The binder covers one face of a DUF1876 domain-containing protein from Nocardioides, where a long helix runs beside a β-strand. The helix presents a tryptophan among charged and polar side chains, and the strand carries several arginines. The binder meets this surface with its third and fourth helices and the loop between them. All structures and effects on binding described here come from computer prediction, not from experiment.

Target sequence: MKDKTWNVTIAIHEDGDDTHVDAVLELDNKLEVRGRGMSRRNPRDDSEPLIGDELAAARALSDLAHQLLSRAAWDIEAKTHVPAKSLAL

Starting binder sequence: SAVRRVVRRLRRVARGFSREAQEKLEEILETILREHPGASLEEFRELFANLFLGAEFADQEEKRALNEAARRVFREALAAQ

Predicted complex (target, then binder):
Amino acid sequence: MKDKTWNVTIAIHEDGDDTHVDAVLELDNKLEVRGRGMSRRNPRDDSEPLIGDELAAARALSDLAHQLLSRAAWDIEAKTHVPAKSLAL
Amino acid sequence: SAVRRVVRRLRRVARGFSREAQEKLEEILETILREHPGASLEEFRELFANLFLGAEFADQEEKRALNEAARRVFREALAAQ
């Protein structure tokens, strides 16, 4: 049995009504995969900053998952030379 | 060369995409060609994949579509060797 741990850093930057998030996954061999997300507070709502953080972070994590799948497809096709068609979220 | 053929084909495929996508693709290609002029097709592919995956696109769906098209170009080029 072989266990691995990966770390994802979620960096949240709030600027007025905008929230921008970077989700950075550190892979083996010092490679990184990054996802980005944003949200904008509705000016008509007095929404809490945490809700904006949650939306932007969720979007960044979703983007990270897609970027990781894309990397996996490149790696699979480098070895097989056959389309990695079954990779989907 | 195989690298030159891939570069021409990537540029051709990119014509079906936005100006932003074409500009980002060209920047990636020029960077690799300048910094790694003797790269094998396999080395070129690795460098391209890393730079492309790290590139920031305003349209994330377009990035995914171009990624798939680029992977097809490299896949076919490698199979022809």
């Amino acid at each position: 049995m072989k266990d691995k741990t990966w770390n994802v850093t979620i960096a949240i930057h709030e600027d007025g009504d905008d929230t921008h998030v970077d989700a950075v996954l550190e892979l083996d061999n010092k490679l990184e995969v990054r996802g980005r997300g944003m949200s904008r507070r509705n000016p008509r709502d007095d929404s809490e900053p945490l809700i904006g953080d949650e939306l932007a972070a969720a979007r960044a994590l979703s983007d990270l998952a897609h970027q990781l799948l894309s990397r996996a497809a490149w790696d699979i096709e480098a070895k097989t030379h056959v389309p990695a068609k079954s990779l989907a979220l | 060369s195989a690298v030159r053929r891939v570069v021409r084909r990537l540029r051709r495929v990119a014509r079906g995409f936005s100006r932003e996508a074409q500009e980002k693709l060209e920047e990636i290609l020029e960077t690799i060609l300048r910094e790694h002029p003797g790269a094998s097709l396999e080395e070129f592919r690795e460098l391209f994949a890393n730079l492309f995956l790290g590139a920031e696109f305003a349209d994330q769906e377009e990035k995914r579509a171009l990624n798939e098209a680029a992977r097809r170009v490299f896949r076919e080029a490698l199979a022809a060797q």

## Mutant 1: F48L and F74L

Binder Phe48, in helix 3, and Phe74, in helix 4, both rest against target Trp74. With F48L and F74L, the starting design is predicted to remain the better binder. The mutant cannot be placed reliably on the target, so its contacts are unknown. Leucine may be too small to enclose the tryptophan ring, though neither substitution is tested alone.

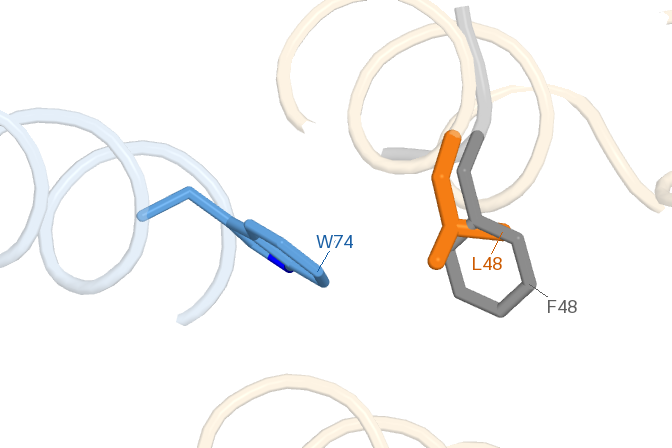
F48L beside target Trp74, with the old side chain in gray, the new one in orange and target residues in blue. Throughout, dashed lines are the polar contacts of just the one model drawn; the description keeps to bonds found in a majority of the models.

## Mutant 2: R71W

Binder Arg71, in helix 4, lies against target Ala73, Trp74 and Glu77 and forms a salt bridge with that glutamate. With R71W, the modelled binder underperforms the starting design. Again no dependable pose emerges. Tryptophan cannot supply the positive charge, and its rigid ring may fit poorly where a flexible chain lay.

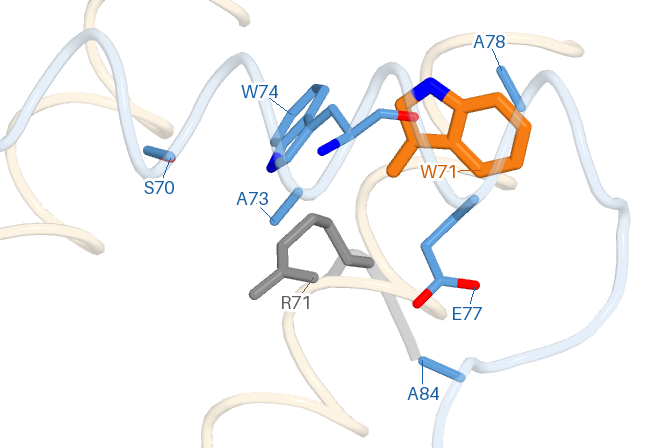
R71W with target Ala73, Trp74, Glu77 and their neighbors.

## Mutant 3: N50D

Binder Asn50, in helix 3, hydrogen-bonds to target Arg71. The N50D variant should, by prediction, bind about as well as the starting design, which is kept. Although aspartate could pair with the arginine, it makes no lasting target contact here. The original hydrogen bond seems to contribute little.

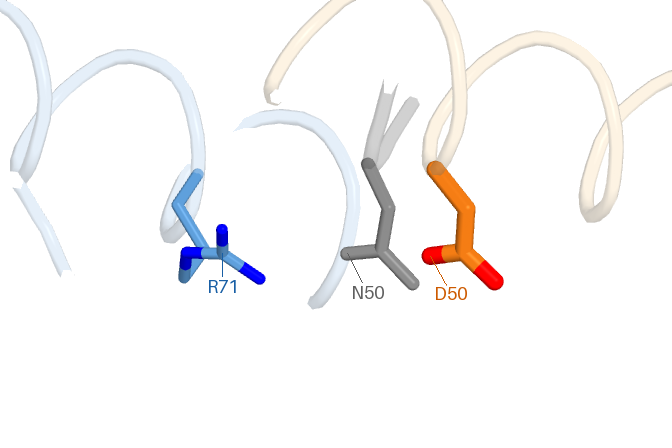
N50D near target Arg71.

## Mutant 4: L53F

Binder Leu53, in helix 3, touches target Ser70, Arg71 and Trp74. The binder with L53F is a far stronger predicted hit and becomes the best design so far.

Phenylalanine keeps those contacts and also reaches Val33 on the target strand. New backbone hydrogen bonds link binder Phe53 to target Arg34, and binder Gly54 to target Glu32 and Arg34. The larger ring probably fills the space between the target's helix and strand, seating the end of helix 3 against the strand's edge.

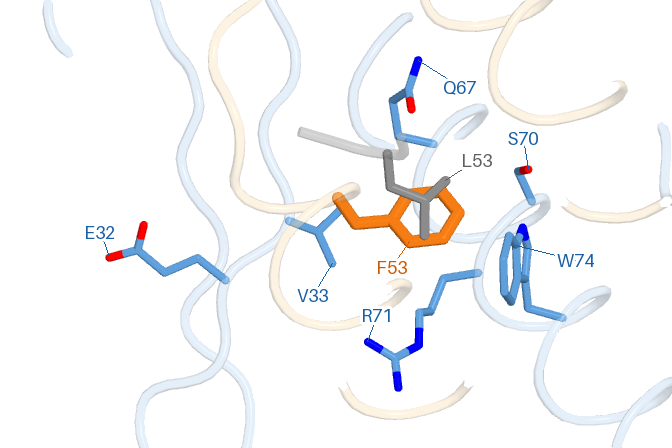
L53F among target Val33, Ser70, Arg71 and Trp74.

## Mutant 5: N50D and E56D

Binder Asn50 now touches target Leu31 as well as bonding to target Arg71. In the loop, binder Glu56 forms a salt bridge with target Arg36 but sits near the like-charged target Asp22. With N50D and E56D, the best design so far is matched in the prediction and stays in place.

Asp50 now makes a salt bridge with target Arg71, while Asp56 keeps both the favorable and the unfavorable neighbor of the glutamate. The extra charge pair brings no evident gain, perhaps because water competes for it.

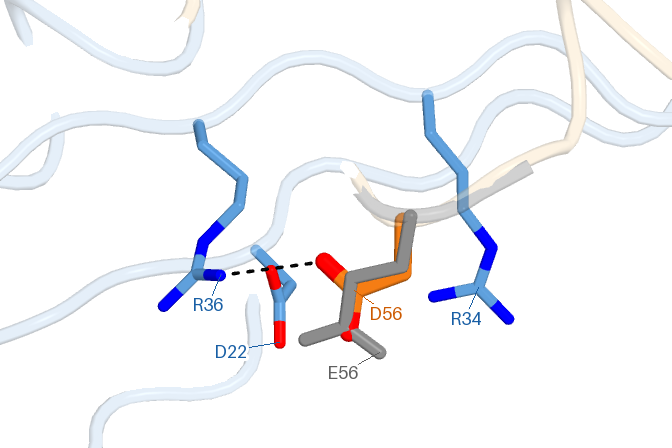
E56D with target Asp22, Arg34 and Arg36.

## Mutant 6: Q60H

Binder Gln60, in helix 4, leans on target Arg36 and Asp63 and hydrogen-bonds to the aspartate. With Q60H, the modelled binder falls far short of the best design so far. Histidine keeps the contact and hydrogen bond with target Asp63 but loses target Arg36. This suggests that lying against the arginine matters more than bonding to the aspartate.

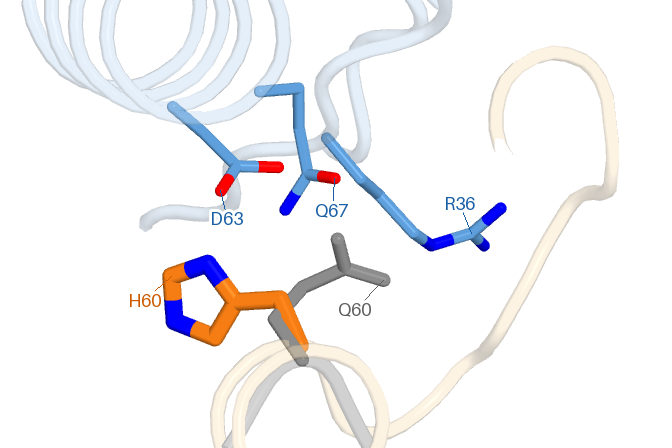
Q60H with target Arg36, Asp63 and Gln67.

## Mutant 7: A58E and Q60I

Binder Ala58, in the loop, only grazes target Arg36, while Gln60 spans target Arg36 and Asp63. The variant with A58E and Q60I is expected to bind more tightly than the best design so far, and both substitutions are carried forward.

Ile60 touches both target residues without a hydrogen bond, and Glu58 remains at the fringe of Arg36. Isoleucine may suit the aliphatic stem of the arginine, and glutamate may add some attraction at a distance, but their contributions cannot be separated.

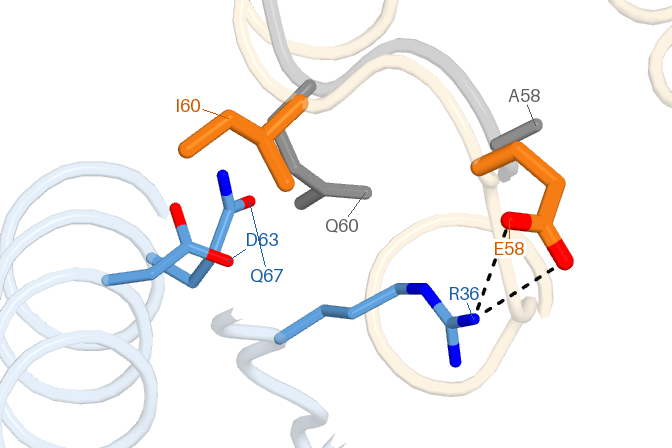
Q60I and A58E near target Arg36, Asp63 and Gln67.

## Mutant 8: A49V

Binder Ala49, in helix 3, contacts target Trp74. The binder with A49V is a stronger predicted hit and becomes the best design so far. Valine touches target Arg71 as well as Trp74, so its extra methyl groups probably fill a small gap between them. Elsewhere, binder Glu56 switches its salt bridge from target Arg36 to Arg34.

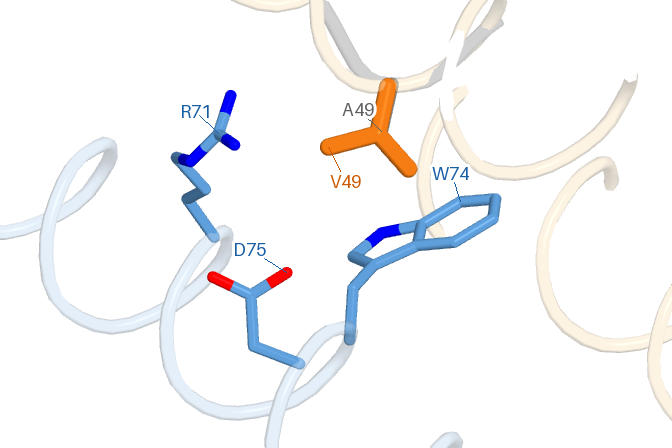
A49V with target Arg71, Trp74 and Asp75.

## Mutant 9: G54D and N67G

Binder Gly54, at the end of helix 3, bonds through its backbone to target Glu32 and Arg34. Binder Asn67, in helix 4, hydrogen-bonds to target Ser70 and Trp74. With G54D and N67G, the best design so far is predicted to remain much the better binder.

Asp54 loses the backbone bonds and brings a negative charge near target Glu32, and binder Phe53 loses its hold on the strand. Gly67 has no side chain for hydrogen bonding and hardly reaches target Trp74. Either substitution could account for the drop.

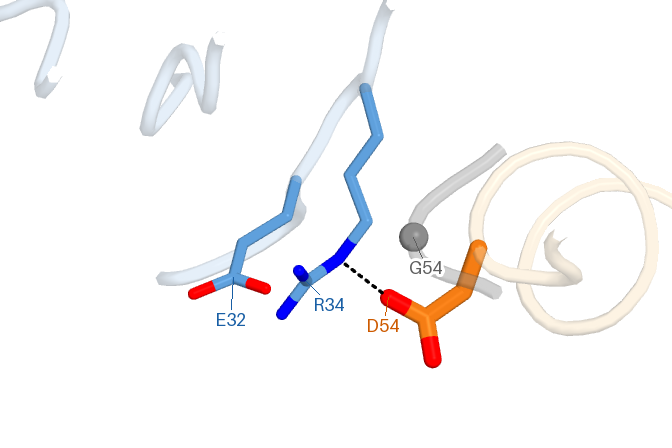
G54D beside target Glu32 and Arg34.

## Mutant 10: F53L

Binder Phe53 now touches target Val33, Gln67, Ser70, Arg71 and Trp74, and its backbone bonds to target Arg34. With the reversion F53L, the modelled binder greatly underperforms the best design so far. Leucine retains the backbone bond but lies against target Arg71 alone. Since that bond survives, the ring's own packing is probably the main benefit of phenylalanine.

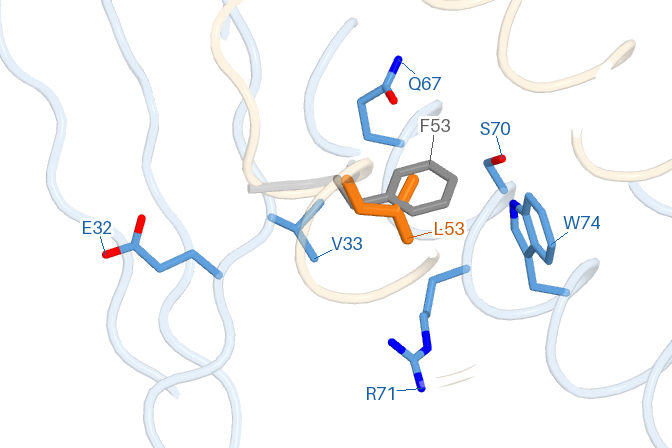
F53L among target Val33, Gln67, Ser70, Arg71 and Trp74.

## Mutant 11: R64Y

Binder Arg64, in helix 4, forms a salt bridge with target Asp63 and lies along target His66. The R64Y variant is expected to bind far less tightly than the best design so far. Tyrosine hydrogen-bonds to target Asp63 and touches His66 and Gln67, while binder Glu56 loses target Arg34. A neutral hydroxyl appears to be a poor replacement for the charge pair.

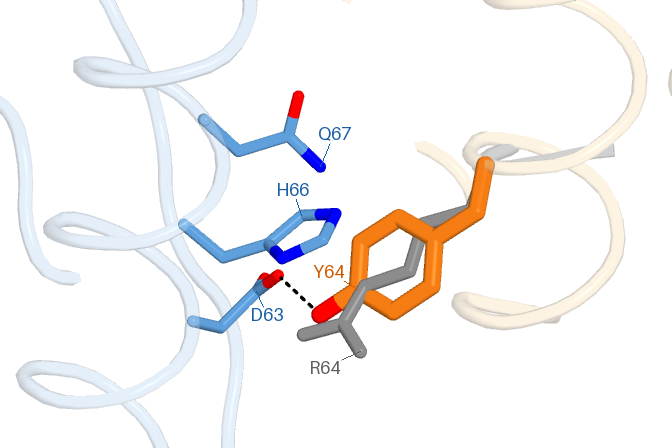
R64Y with target Asp63, His66 and Gln67.

## Mutant 12: R64F

A different ring replaces binder Arg64, the partner of target Asp63 and His66. The binder with R64F is a much weaker predicted hit than the best design so far. Phenylalanine touches target Ser62, Asp63 and His66, but the binder shifts and loses contacts along helix 3. Both aromatic substitutions remove the salt bridge, suggesting that it helps hold the binder in place.

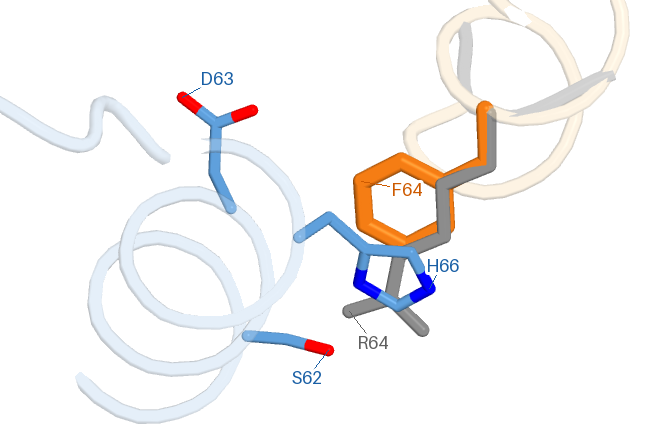
R64F with target Ser62, Asp63 and His66, with the old binder laid onto the new pose.

## Mutant 13: E68S

Binder Glu68, in helix 4, only brushes Ser86 in the target's tail. With E68S, the prediction matches that of the best design so far, which is kept. Serine makes no persistent target contact, so the position seems to lie outside the working interface.

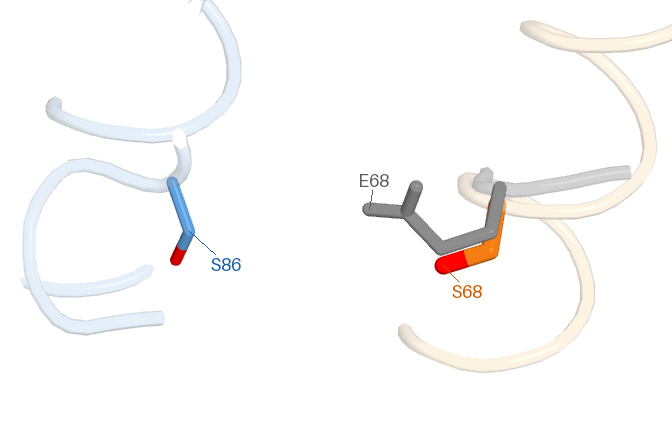
E68S near target Ser86.

## Mutant 14: N67K

Binder Asn67 hydrogen-bonds to target Ser70 and Trp74. With N67K, the modelled binder performs far below the best design so far. Lysine bonds to target His66 and Ser70 and still touches Trp74, but no longer hydrogen-bonds to it. The short, neutral amide probably fits this site better than a long, charged chain.

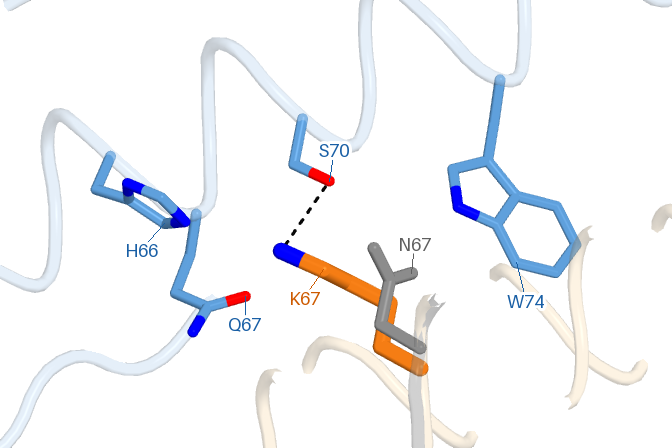
N67K with target His66, Gln67, Ser70 and Trp74.

## Mutant 15: K63Y

Binder Lys63, in helix 4, makes only glancing contact with target Arg34 and Gln67. The K63Y variant is expected to bind much less tightly than the best design so far.

Tyrosine lies against target Gln67 and hydrogen-bonds to it. However, binder Phe53 loses target Val33 and Arg34, and binder Gly54 loses its bond to target Glu32. The bulky ring may gain its local contact by prying helix 3 off the strand.

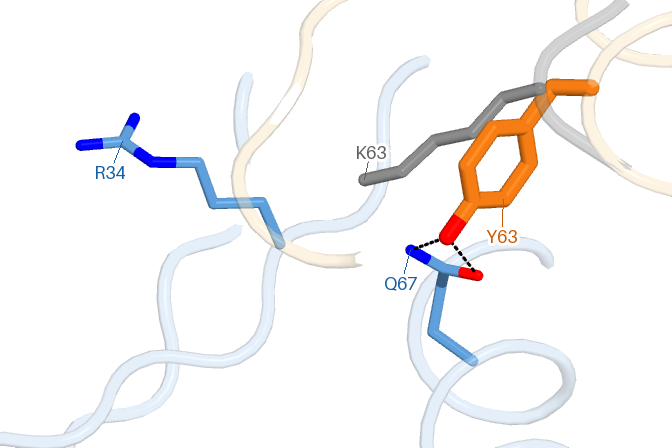
K63Y with target Arg34 and Gln67.

## Mutant 16: V49P and F53H

Binder Val49 touches target Arg71 and Trp74, and binder Phe53 bridges the target's helix and strand. The binder with V49P and F53H is a far weaker predicted hit than the best design so far.

The pose shifts, and Pro49 retains only target Trp74. His53 makes hydrogen bonds along the target helix but loses Val33 and Trp74, and binder Gly54 lets go of the strand. Proline may distort helix 3, and histidine may be too polar for this site, but their effects are not separated.

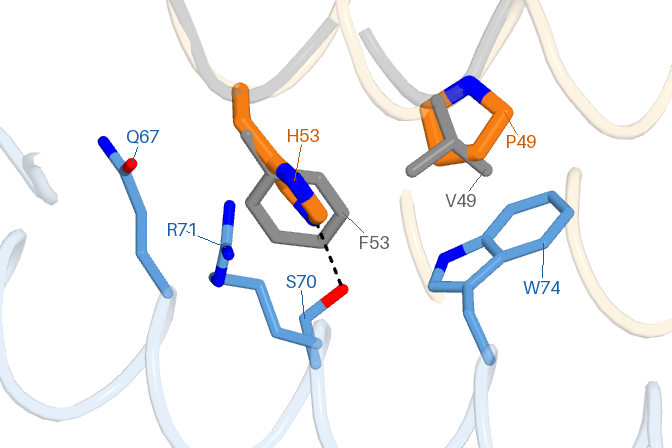
F53H and V49P with target Gln67, Ser70, Arg71 and Trp74, with the old binder laid onto the new pose.

## Mutant 17: R45Y

Binder Arg45, in helix 3, rests on target Trp74 and Ala78 and hydrogen-bonds to the tryptophan's backbone. With R45Y, the best design so far is matched as a predicted binder and is retained. Tyrosine reproduces the same contacts, so reach and a hydrogen-bond donor seem to matter more here than charge.

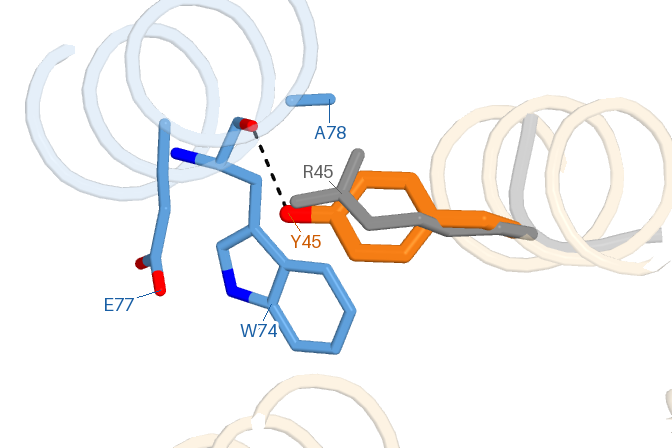
R45Y with target Trp74, Glu77 and Ala78.

## What the target wants

The best design overall is mutant 8, which carries A49V, L53F, A58E and Q60I. It has a confidently modelled interface and is predicted to bind far better than the starting design.

Final binder sequence: SAVRRVVRRLRRVARGFSREAQEKLEEILETILREHPGASLEEFRELFVNLFFGAEFEDIEEKRALNEAARRVFREALAAQ

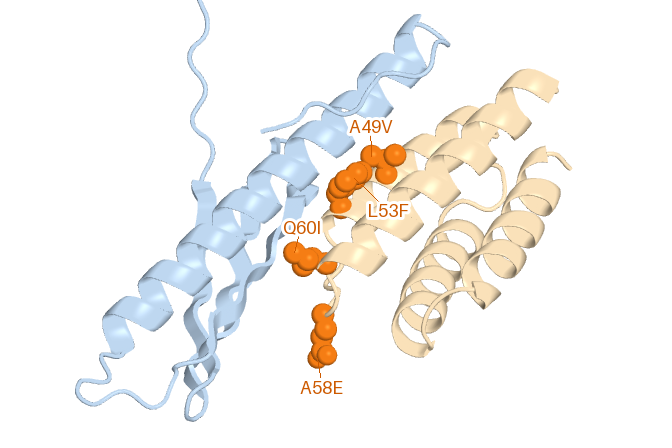
The final complex, with the target in pale blue, the binder in pale orange and side chains that differ from the start as orange spheres.

The predictions favor a hydrophobic enclosure around target Trp74, formed by binder Phe48, Val49, Phe53, Ala70 and Phe74. The clearest preference is for phenylalanine at binder position 53, where it spans the target's helix and strand. Next to it, Gly54 bonds through its backbone to the strand's edge.

Around this core, the predictions favor asparagine at binder position 67 for target Ser70 and Trp74, and arginines at binder positions 64 and 71 for target Asp63 and Glu77. Binder position 60 appears to need a side chain that lies against target Arg36, as isoleucine does alongside Glu58. Binder positions 45, 50, 56 and 68 tolerate the substitutions tried.

The predictions argue against shrinking the phenylalanines around target Trp74, and against histidine at binder position 60, tyrosine at 63, lysine at 67 and aromatic rings in place of binder Arg64 or Arg71. Acid at binder position 54 and proline at 49 are also suspect, though each is seen only with another substitution. A new hydrogen bond is unlikely to help if it costs a salt bridge or loosens the binder's hold on the strand.